# Minibinder variants against a COQ10 START domain protein

The target was the coenzyme Q-binding protein COQ10 START domain-containing protein from a Deltaproteobacteria bacterium.

Target sequence: MADVQQSFSAAIDAPADLCYAAIADFDAYPSWSSPITQIAVLDRHADGLAKRVEFFLDMKLRVVRYILEYTWSPPHRLDWTYGGGDLEDIIGSYVFEPLGAERTQATCSQTVALGFWVPGILRRTLEATALRQSVLEFKAEAERRAAGRRA

Starting binder sequence: GPEREIRELEAQLEVLQREMEGKVAAVLAEYRARKAQEPEDEDVTYDGDDVVLDEEDIKILVDLFLHYAAFMAPFERRIEELRALQ

Predicted complex (target, then binder):
Amino acid sequence: MADVQQSFSAAIDAPADLCYAAIADFDAYPSWSSPITQIAVLDRHADGLAKRVEFFLDMKLRVVRYILEYTWSPPHRLDWTYGGGDLEDIIGSYVFEPLGAERTQATCSQTVALGFWVPGILRRTLEATALRQSVLEFKAEAERRAAGRRA
Amino acid sequence: GPEREIRELEAQLEVLQREMEGKVAAVLAEYRARKAQEPEDEDVTYDGDDVVLDEEDIKILVDLFLHYAAFMAPFERRIEELRALQ
Repeated sequence: MADVQQSFSAAIDAPADLCYAAIADFDAYPSWSSPITQIAVLDRHADGLAKRVEFFLDMKLRVVRYILEYTWSPPHRLDWTYGGGDLEDIIGSYVFEPLGAERTQATCSQTVALGFWVPGILRRTLEATALRQSVLEFKAEAERRAAGRRA
Repeated sequence: GPEREIRELEAQLEVLQREMEGKVAAVLAEYRARKAQEPEDEDVTYDGDDVVLDEEDIKILVDLFLHYAAFMAPFERRIEELRALQ
């Protein structure tokens, strides 16, 4: 059957432009995103934003390597598609909607095709948990940056 | 022949998969009952009814999956061997 898209939203006490800059700062990801063991920007669009990014990531069941291809729609949206690796497919997006000058609703949506069998209920559970953890870790990092900018 | 042996091995794998699915479902049902008694975080929104686990419960499910994966591995290897002979 078709893979199911999952979404998770969080309200972040940070301006939308700060959230967008933070999500684009891939070199910093290992310092705040717990499953990421290595990350590398492979190339960039003409405007300097990352185009292909290589991830090494602990998915609990196994460690995987893959490449995501990014499309940027500043200042509020980015999308990624699968560039190859250990999984079968990945498609996703982040959207940052201002809730006020210092507050943003961040929504991450993703569909993953693993390419190996996992019981469906376990797969959905692991994917939902990983998505929540990813968004909440990003929330904490964005809020840390916002607090530091004001100090 | 090899086709018949492959089908028999696949049937055994299916039994193990169903047993694992049942145990995963039981763990999740207990977790959902426990979490239903806790307040929800107003700053977050889930899309759908997905269960989100803490780290301790993730380890339980991962260990369960890996346990069954170890039982399934010999059947999977034998199937690969039989298919390589064709």

All structures and binding effects described here were predicted by computation, and none was measured.

## The binder helices and the target loop around W117

The first mutant, A25Y/F65L, underperformed the starting design in silico. On binder helix 2, F65 had rested against the target's L61, V118, P119 and L122, whereas A25 on helix 1 had no persistent partner. The mutant could not be placed reliably on the target. Leucine may have been too small for this hydrophobic patch, although the new tyrosine could also have contributed.

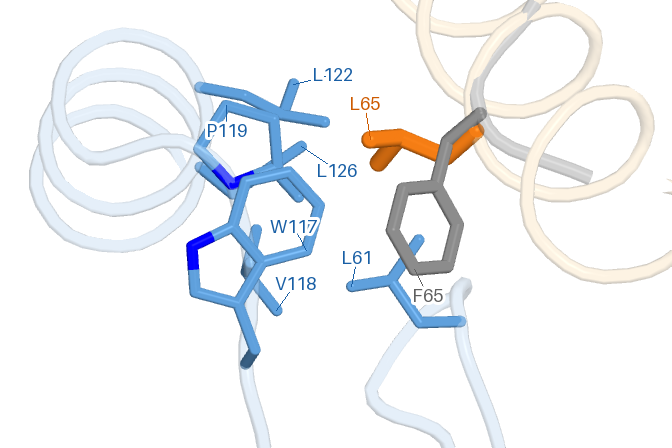
F65L, overlaid on the earlier design's pose near target L61, V118, P119 and L122, with the old side chain gray, the new one orange and target residues blue. The close-ups each come from a single predicted structure, whose polar contacts are dashed; some don't hold up in repeat predictions, and the text doesn't count them.

Q17R, on helix 1, came out about level with the starting design in the prediction. Glutamine and arginine both lay against target W117, so the added length and charge brought no new partner.

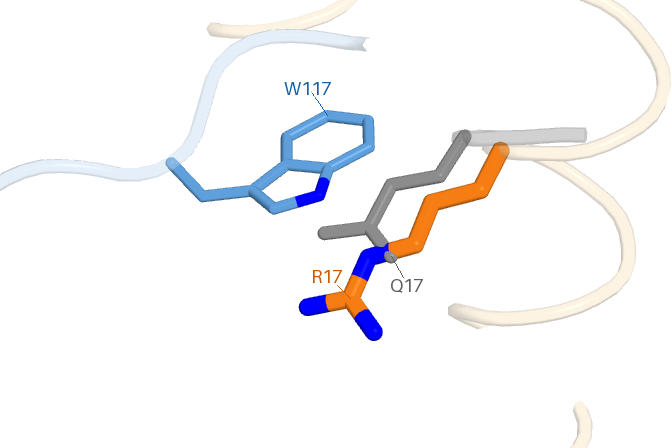
Q17R beside target W117.

V62M/F65I was strongly disfavored by the calculation. In the starting helix 2, V62 had touched target K60 and L61, next to the patch covered by binder F65. No dependable binding geometry emerged for the mutant. Isoleucine preserved hydrophobicity but lacked the flat ring, which suggested that shape mattered at position 65, though the longer methionine might also have interfered.

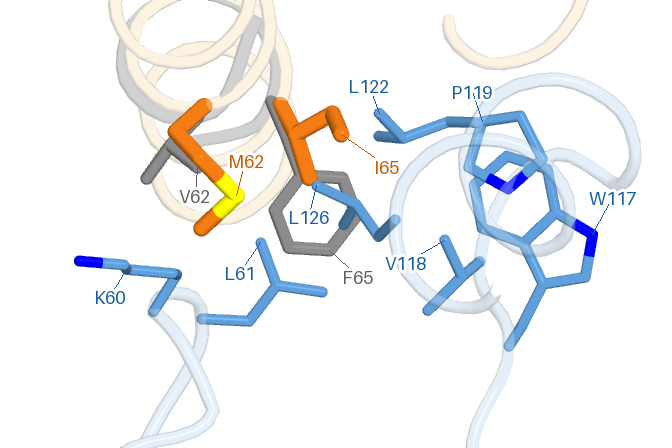
V62M/F65I, overlaid on the earlier design's pose near target K60, L61, V118 and L122.

E21D/D47E/F65E/L66V came out far behind the starting design in the prediction. Beforehand, E21 on helix 1 had met target P119, D47 on the binder strand had paired with target S7, and L66 on helix 2 had grazed target L61. The mutant's placement was uncertain. Burying a carboxylate in place of the F65 ring would be costly, making that replacement a plausible but unproven cause.

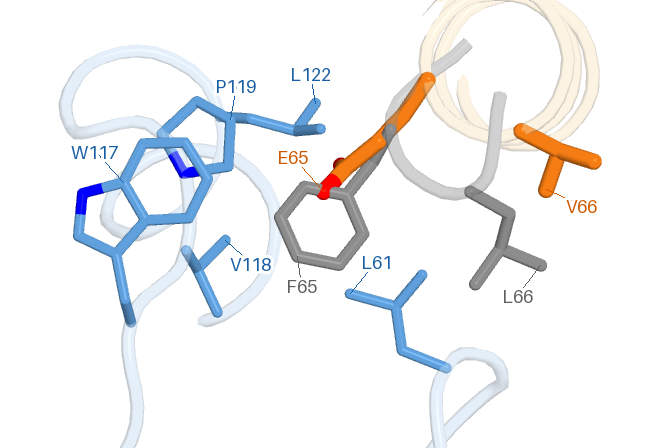
F65E/L66V with target L61, W117, V118, P119 and L122.

I58E/F65Y outperformed the starting design in silico by a wide margin and became the best design so far. Y65 kept the hydrophobic partners of phenylalanine and added a hydrogen bond to the backbone of target W117. Earlier in helix 2, I58 had leaned on target K60, L126 and T129; E58 instead formed a salt bridge with K60, while binder E55 lost its bridge to that lysine. Both replacements supplied a suitable polar partner, and their contributions could not be separated.

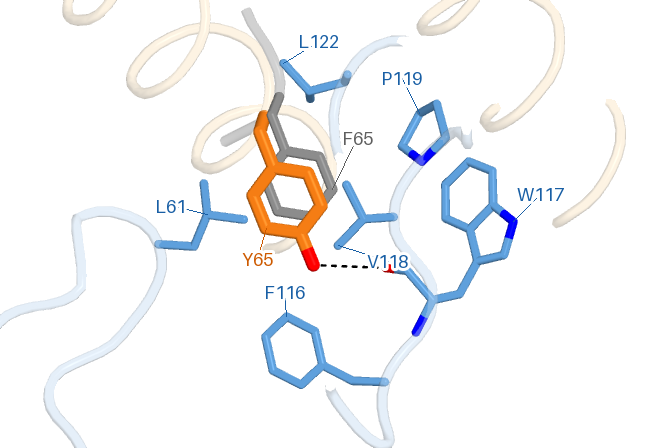
F65Y among target L61, F116, W117, V118, P119 and L122.

## The binder strand, its adjoining loop and the flanking helices

M20F/V52M/E58P/M72E was inferior by the score to the best design so far. F20 on helix 1 gained target L122, and M52 in the loop added target A128 and T129 to valine's contacts with F8 and R132. On helix 2, however, P58 gave up the salt bridge to target K60, and E72 lost methionine's contact with target W117. These losses may have outweighed the extra packing, and proline can also disturb a helix.

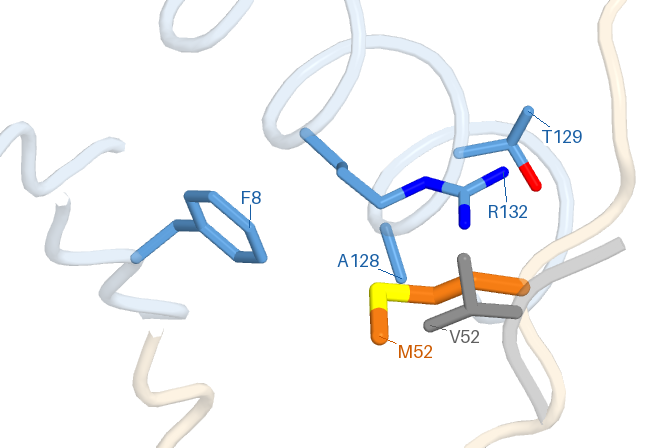
V52M with target F8, A128, T129 and R132.

The calculation showed little preference between V44E/D47K/D50G/E58D and the best design so far. On the strand, E44 retained valine's contacts with target F8 and L136 and added a salt bridge to R132, while K47 kept the backbone pairing with target S7. In the loop, D50G removed a hydrogen bond to target Q6 and a salt bridge to R124, but binder D49 took over the latter. D58 still paired with target K60. Gains and losses may have balanced.

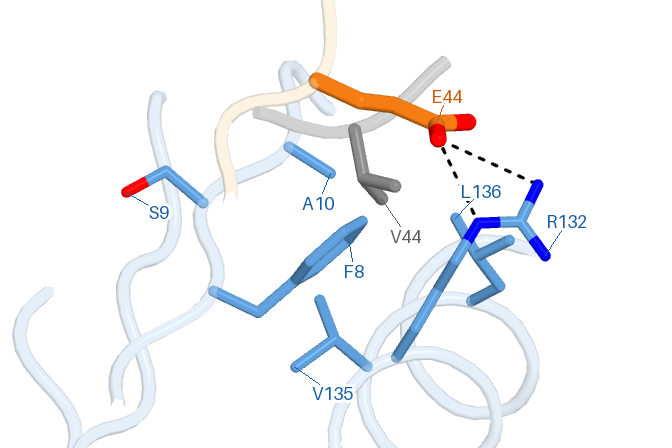
V44E near target F8, R132 and L136.

V24M/Y46I/D50T/Y65E was expected to hurt binding severely. Previously, V24 on helix 1 had contacted target L122, Y46 on the strand had met target F8 and A128, and D50 had engaged target Q6 and R124. The mutant yielded no trustworthy complex, as in every earlier case without a ring at position 65. That pattern implicated Y65E without clearing the other replacements.

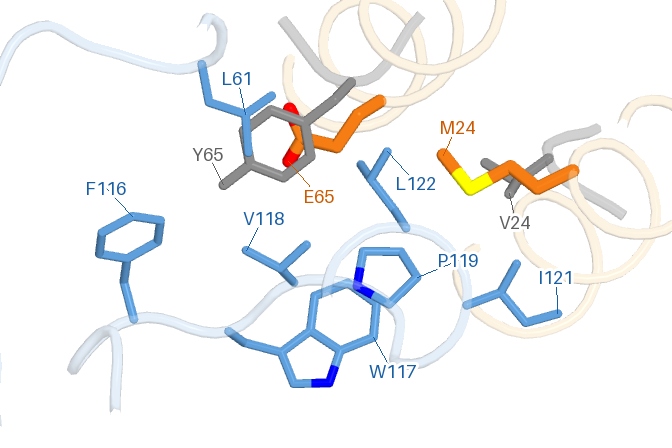
V24M/Y65E near target L61, W117, V118, I121 and L122.

Q17R, now made in the I58E/F65Y background, again left the prediction essentially unchanged. Arginine took glutamine's place against target W117, and the indole ring appeared to accept either long polar side chain.

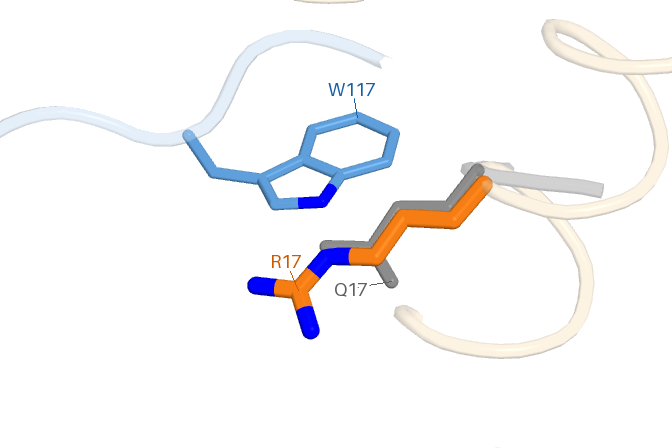
Q17R next to target W117.

D50G alone performed about as well in silico as the best design so far. Glycine only brushed target Q6 and R124, with which aspartate had formed polar bonds. Binder D49 again supplied a salt bridge to R124, which may explain why a well-connected side chain was dispensable.

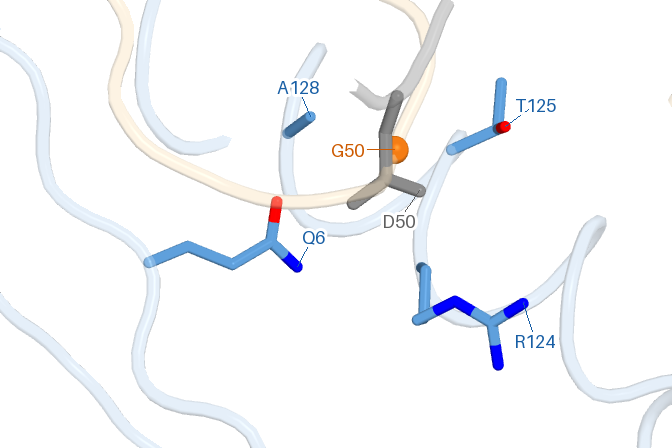
D50G with target Q6, R124, T125 and A128.

G22P/D50G/F71Q/E80R was comparable by the score to the best design so far. Position 22 on helix 1 and positions 71 and 80 on helix 2 made no lasting target contact before or after replacement. Binder D49 once more stood in for D50 at target R124, and binder E21 lost its contact with target P119 at no evident net cost.

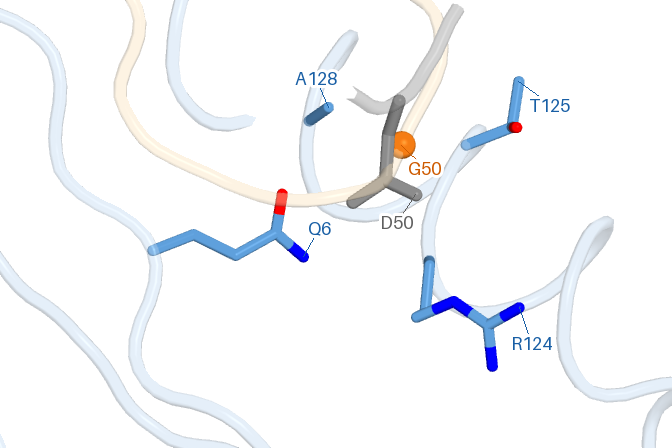
The D50G replacement of this mutant, near target Q6, R124, T125 and A128.

M20V/V44S was expected neither to help nor to hurt appreciably. The shorter V20 kept target W117 but no longer reached P119, while S44 stayed on target F8 and exchanged L136 for A10. Nearby, binder D43 gained a backbone hydrogen bond to target A11 and a salt bridge to R103, possibly offsetting the reduced hydrophobic packing.

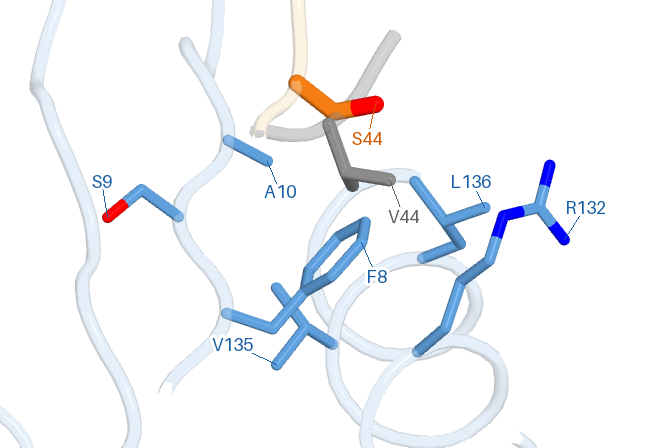
V44S near target F8, A10, R132 and L136.

Q17R/M20L/V44E/D50G came out ahead in the prediction, and these replacements joined I58E/F65Y in the best design so far. R17 remained on target W117, and L20 kept methionine's contacts with W117 and P119. E44 added a salt bridge to target R132 while still lying against F8 and L136. G50 shed aspartate's polar bonds, and binder D43 engaged target A11 and R103. Q17R and D50G had each been neutral alone, and V44E had appeared in a neutral mutant, so the gain might have come from M20L or from the combination.

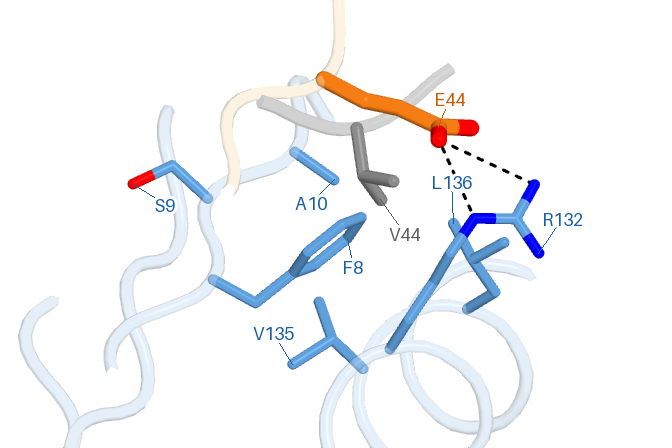
V44E alongside target F8, S9, A10, R132, V135 and L136.

## The binder loops and strand, with positions on both helices

R17W/T45S/V51K/V52F greatly underperformed the updated design in silico. W17 reached target P119 as well as W117, but binder L20 and M72 both lost W117, as though displaced by the larger ring. S45 preserved the strand's backbone bond to target S9. In the loop, F52 gained target F8, whereas K51 kept a backbone hydrogen bond to target T129 but lost valine's bond and packing with T125. Either region could have accounted for the decline.

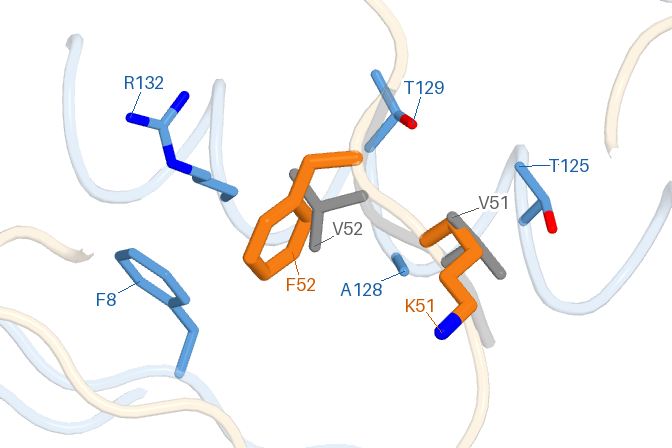
V51K/V52F with target F8, T125, A128, T129 and R132.

The calculation disfavored R17V/E21I/L28S/V52Y. On helix 1, V17 still touched target W117, but positions 20 and 21 no longer did, and S28 lacked leucine's contact with target I121. Y52 added target F8 and T129, while its neighbor V51 let go of target T125. Thinner helix packing or a loop shifted by the bulky tyrosine might have been responsible.

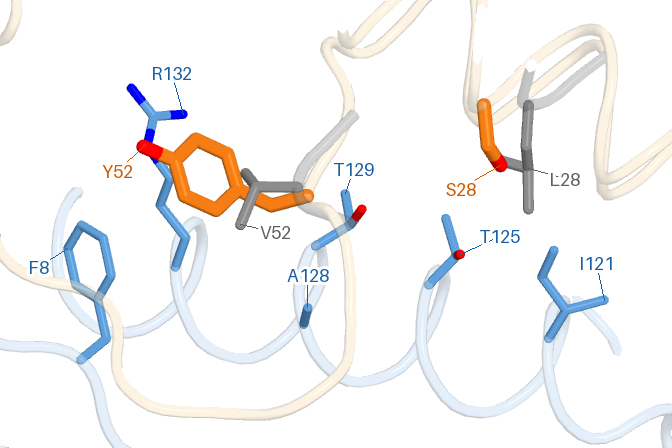
L28S/V52Y near target F8, I121, T125, T129 and R132.

V27Y was superior by the score and was carried into the best design so far. Neither valine nor tyrosine at this helix 1 position touched the target consistently, and the interface contacts did not explain the result. An effect on the binder's own fold was possible.

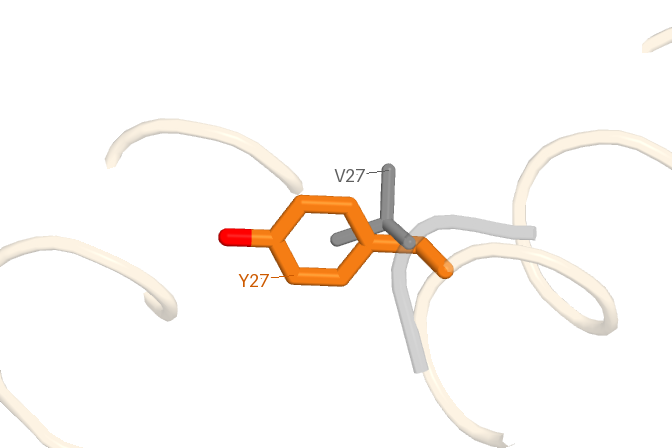
V27Y, with no target residue near enough to be drawn.

E44D/D49E/L53F/V62L fell far behind the Y27 design in the prediction. The shorter D44 kept target F8 but lost L136 and the salt bridge to R132. The longer E49 left target R124 for V4, and binder D43 also lost its bridge to target R103. F53 preserved the loop's contacts with target T125 and T129, while L62 kept target K60 and L61 but lost L126. Since charge was conserved, the placement of the carboxylates may have mattered, although no replacement was isolated.

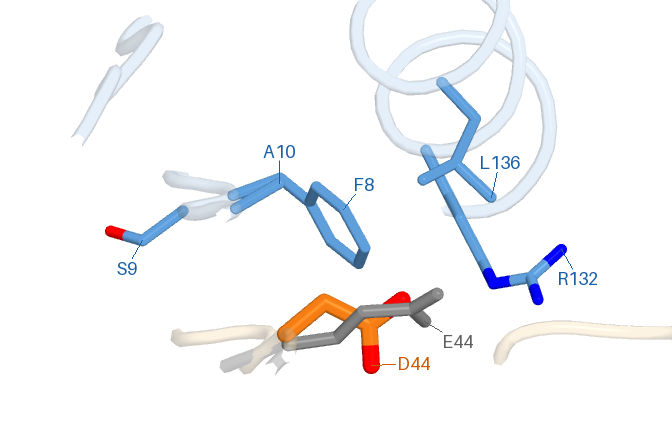
E44D near target F8, R132 and L136.

D47K was roughly neutral in silico. Both residues paired with target S7 through the backbone, which probably explained why this strand position tolerated a reversal of charge.

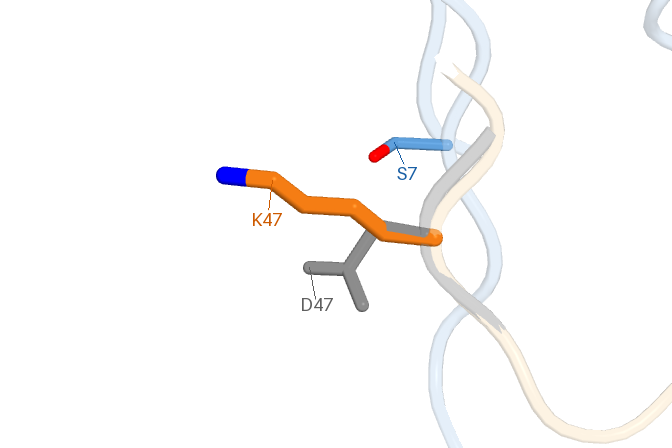
D47K beside target S7.

D43N/L53R was expected to hurt binding relative to the best design so far. In the loop before the strand, N43 lost both aspartate's backbone bond to target A11 and its salt bridge to R103. R53 gave up leucine's contacts with target T125 and T129 and sat close to the likewise positive target R132. Lost attraction and added repulsion were both plausible causes.

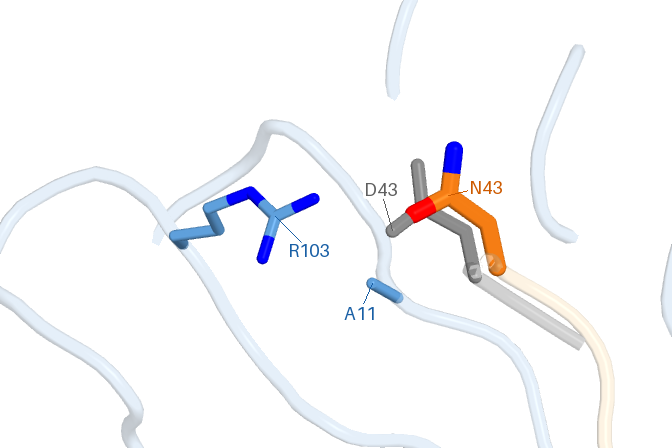
D43N with target A11 and R103.

## The whole interface

The best design overall carried Q17R/M20L/V27Y/V44E/D50G/I58E/F65Y. It far outperformed the starting design in silico, and its interface was predicted with confidence.

Final binder sequence: GPEREIRELEAQLEVLRRELEGKVAAYLAEYRARKAQEPEDEDETYDGDGVVLDEEDEKILVDLYLHYAAFMAPFERRIEELRALQ

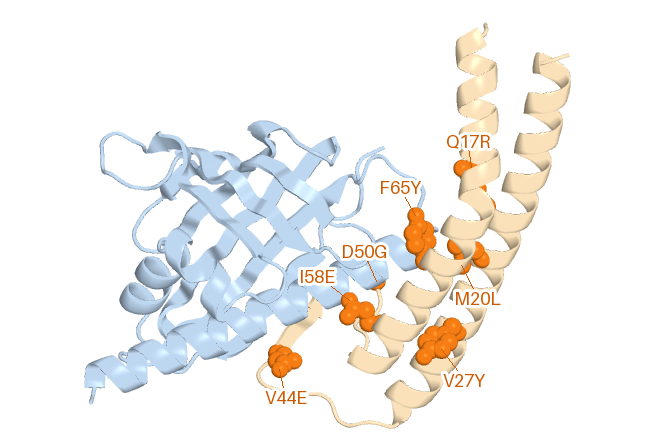
The final complex, with the target pale blue, the binder pale orange and side chains that differ from the start shown as orange spheres.

The predictions favored an aromatic ring at binder position 65, against target L61, V118, P119 and L122, with tyrosine also bonding to the W117 backbone. Around it, the binder's hydrophobic L20, V24, L28, L61, V62 and M72 covered the target surface that included W117, I121 and L122. Tyrosine was preferred to valine at binder position 27, without a direct contact.

Along the target strand, the favored arrangement used the backbones of binder positions 43, 45 and 47 to pair with A11, S9 and S7. Acidic binder residues faced the target's basic ones: D43 at R103, E44 at R132, D49 at R124 and E58 at K60, although the last pair showed only packing in the final model. The binder's aliphatic V51, V52 and L53 lay along the target helix from T125 to R132. Binder position 47 tolerated lysine, and position 50 tolerated glycine with D49 beside it.

The features to avoid were inferred from mutants with several replacements and were therefore less certain. The predictions argued against a nonaromatic residue at binder position 65, a bulky one at 52, a positive charge at 53, reduced packing on target W117, and changes that drew the binder's carboxylates away from target R103, R124 and R132.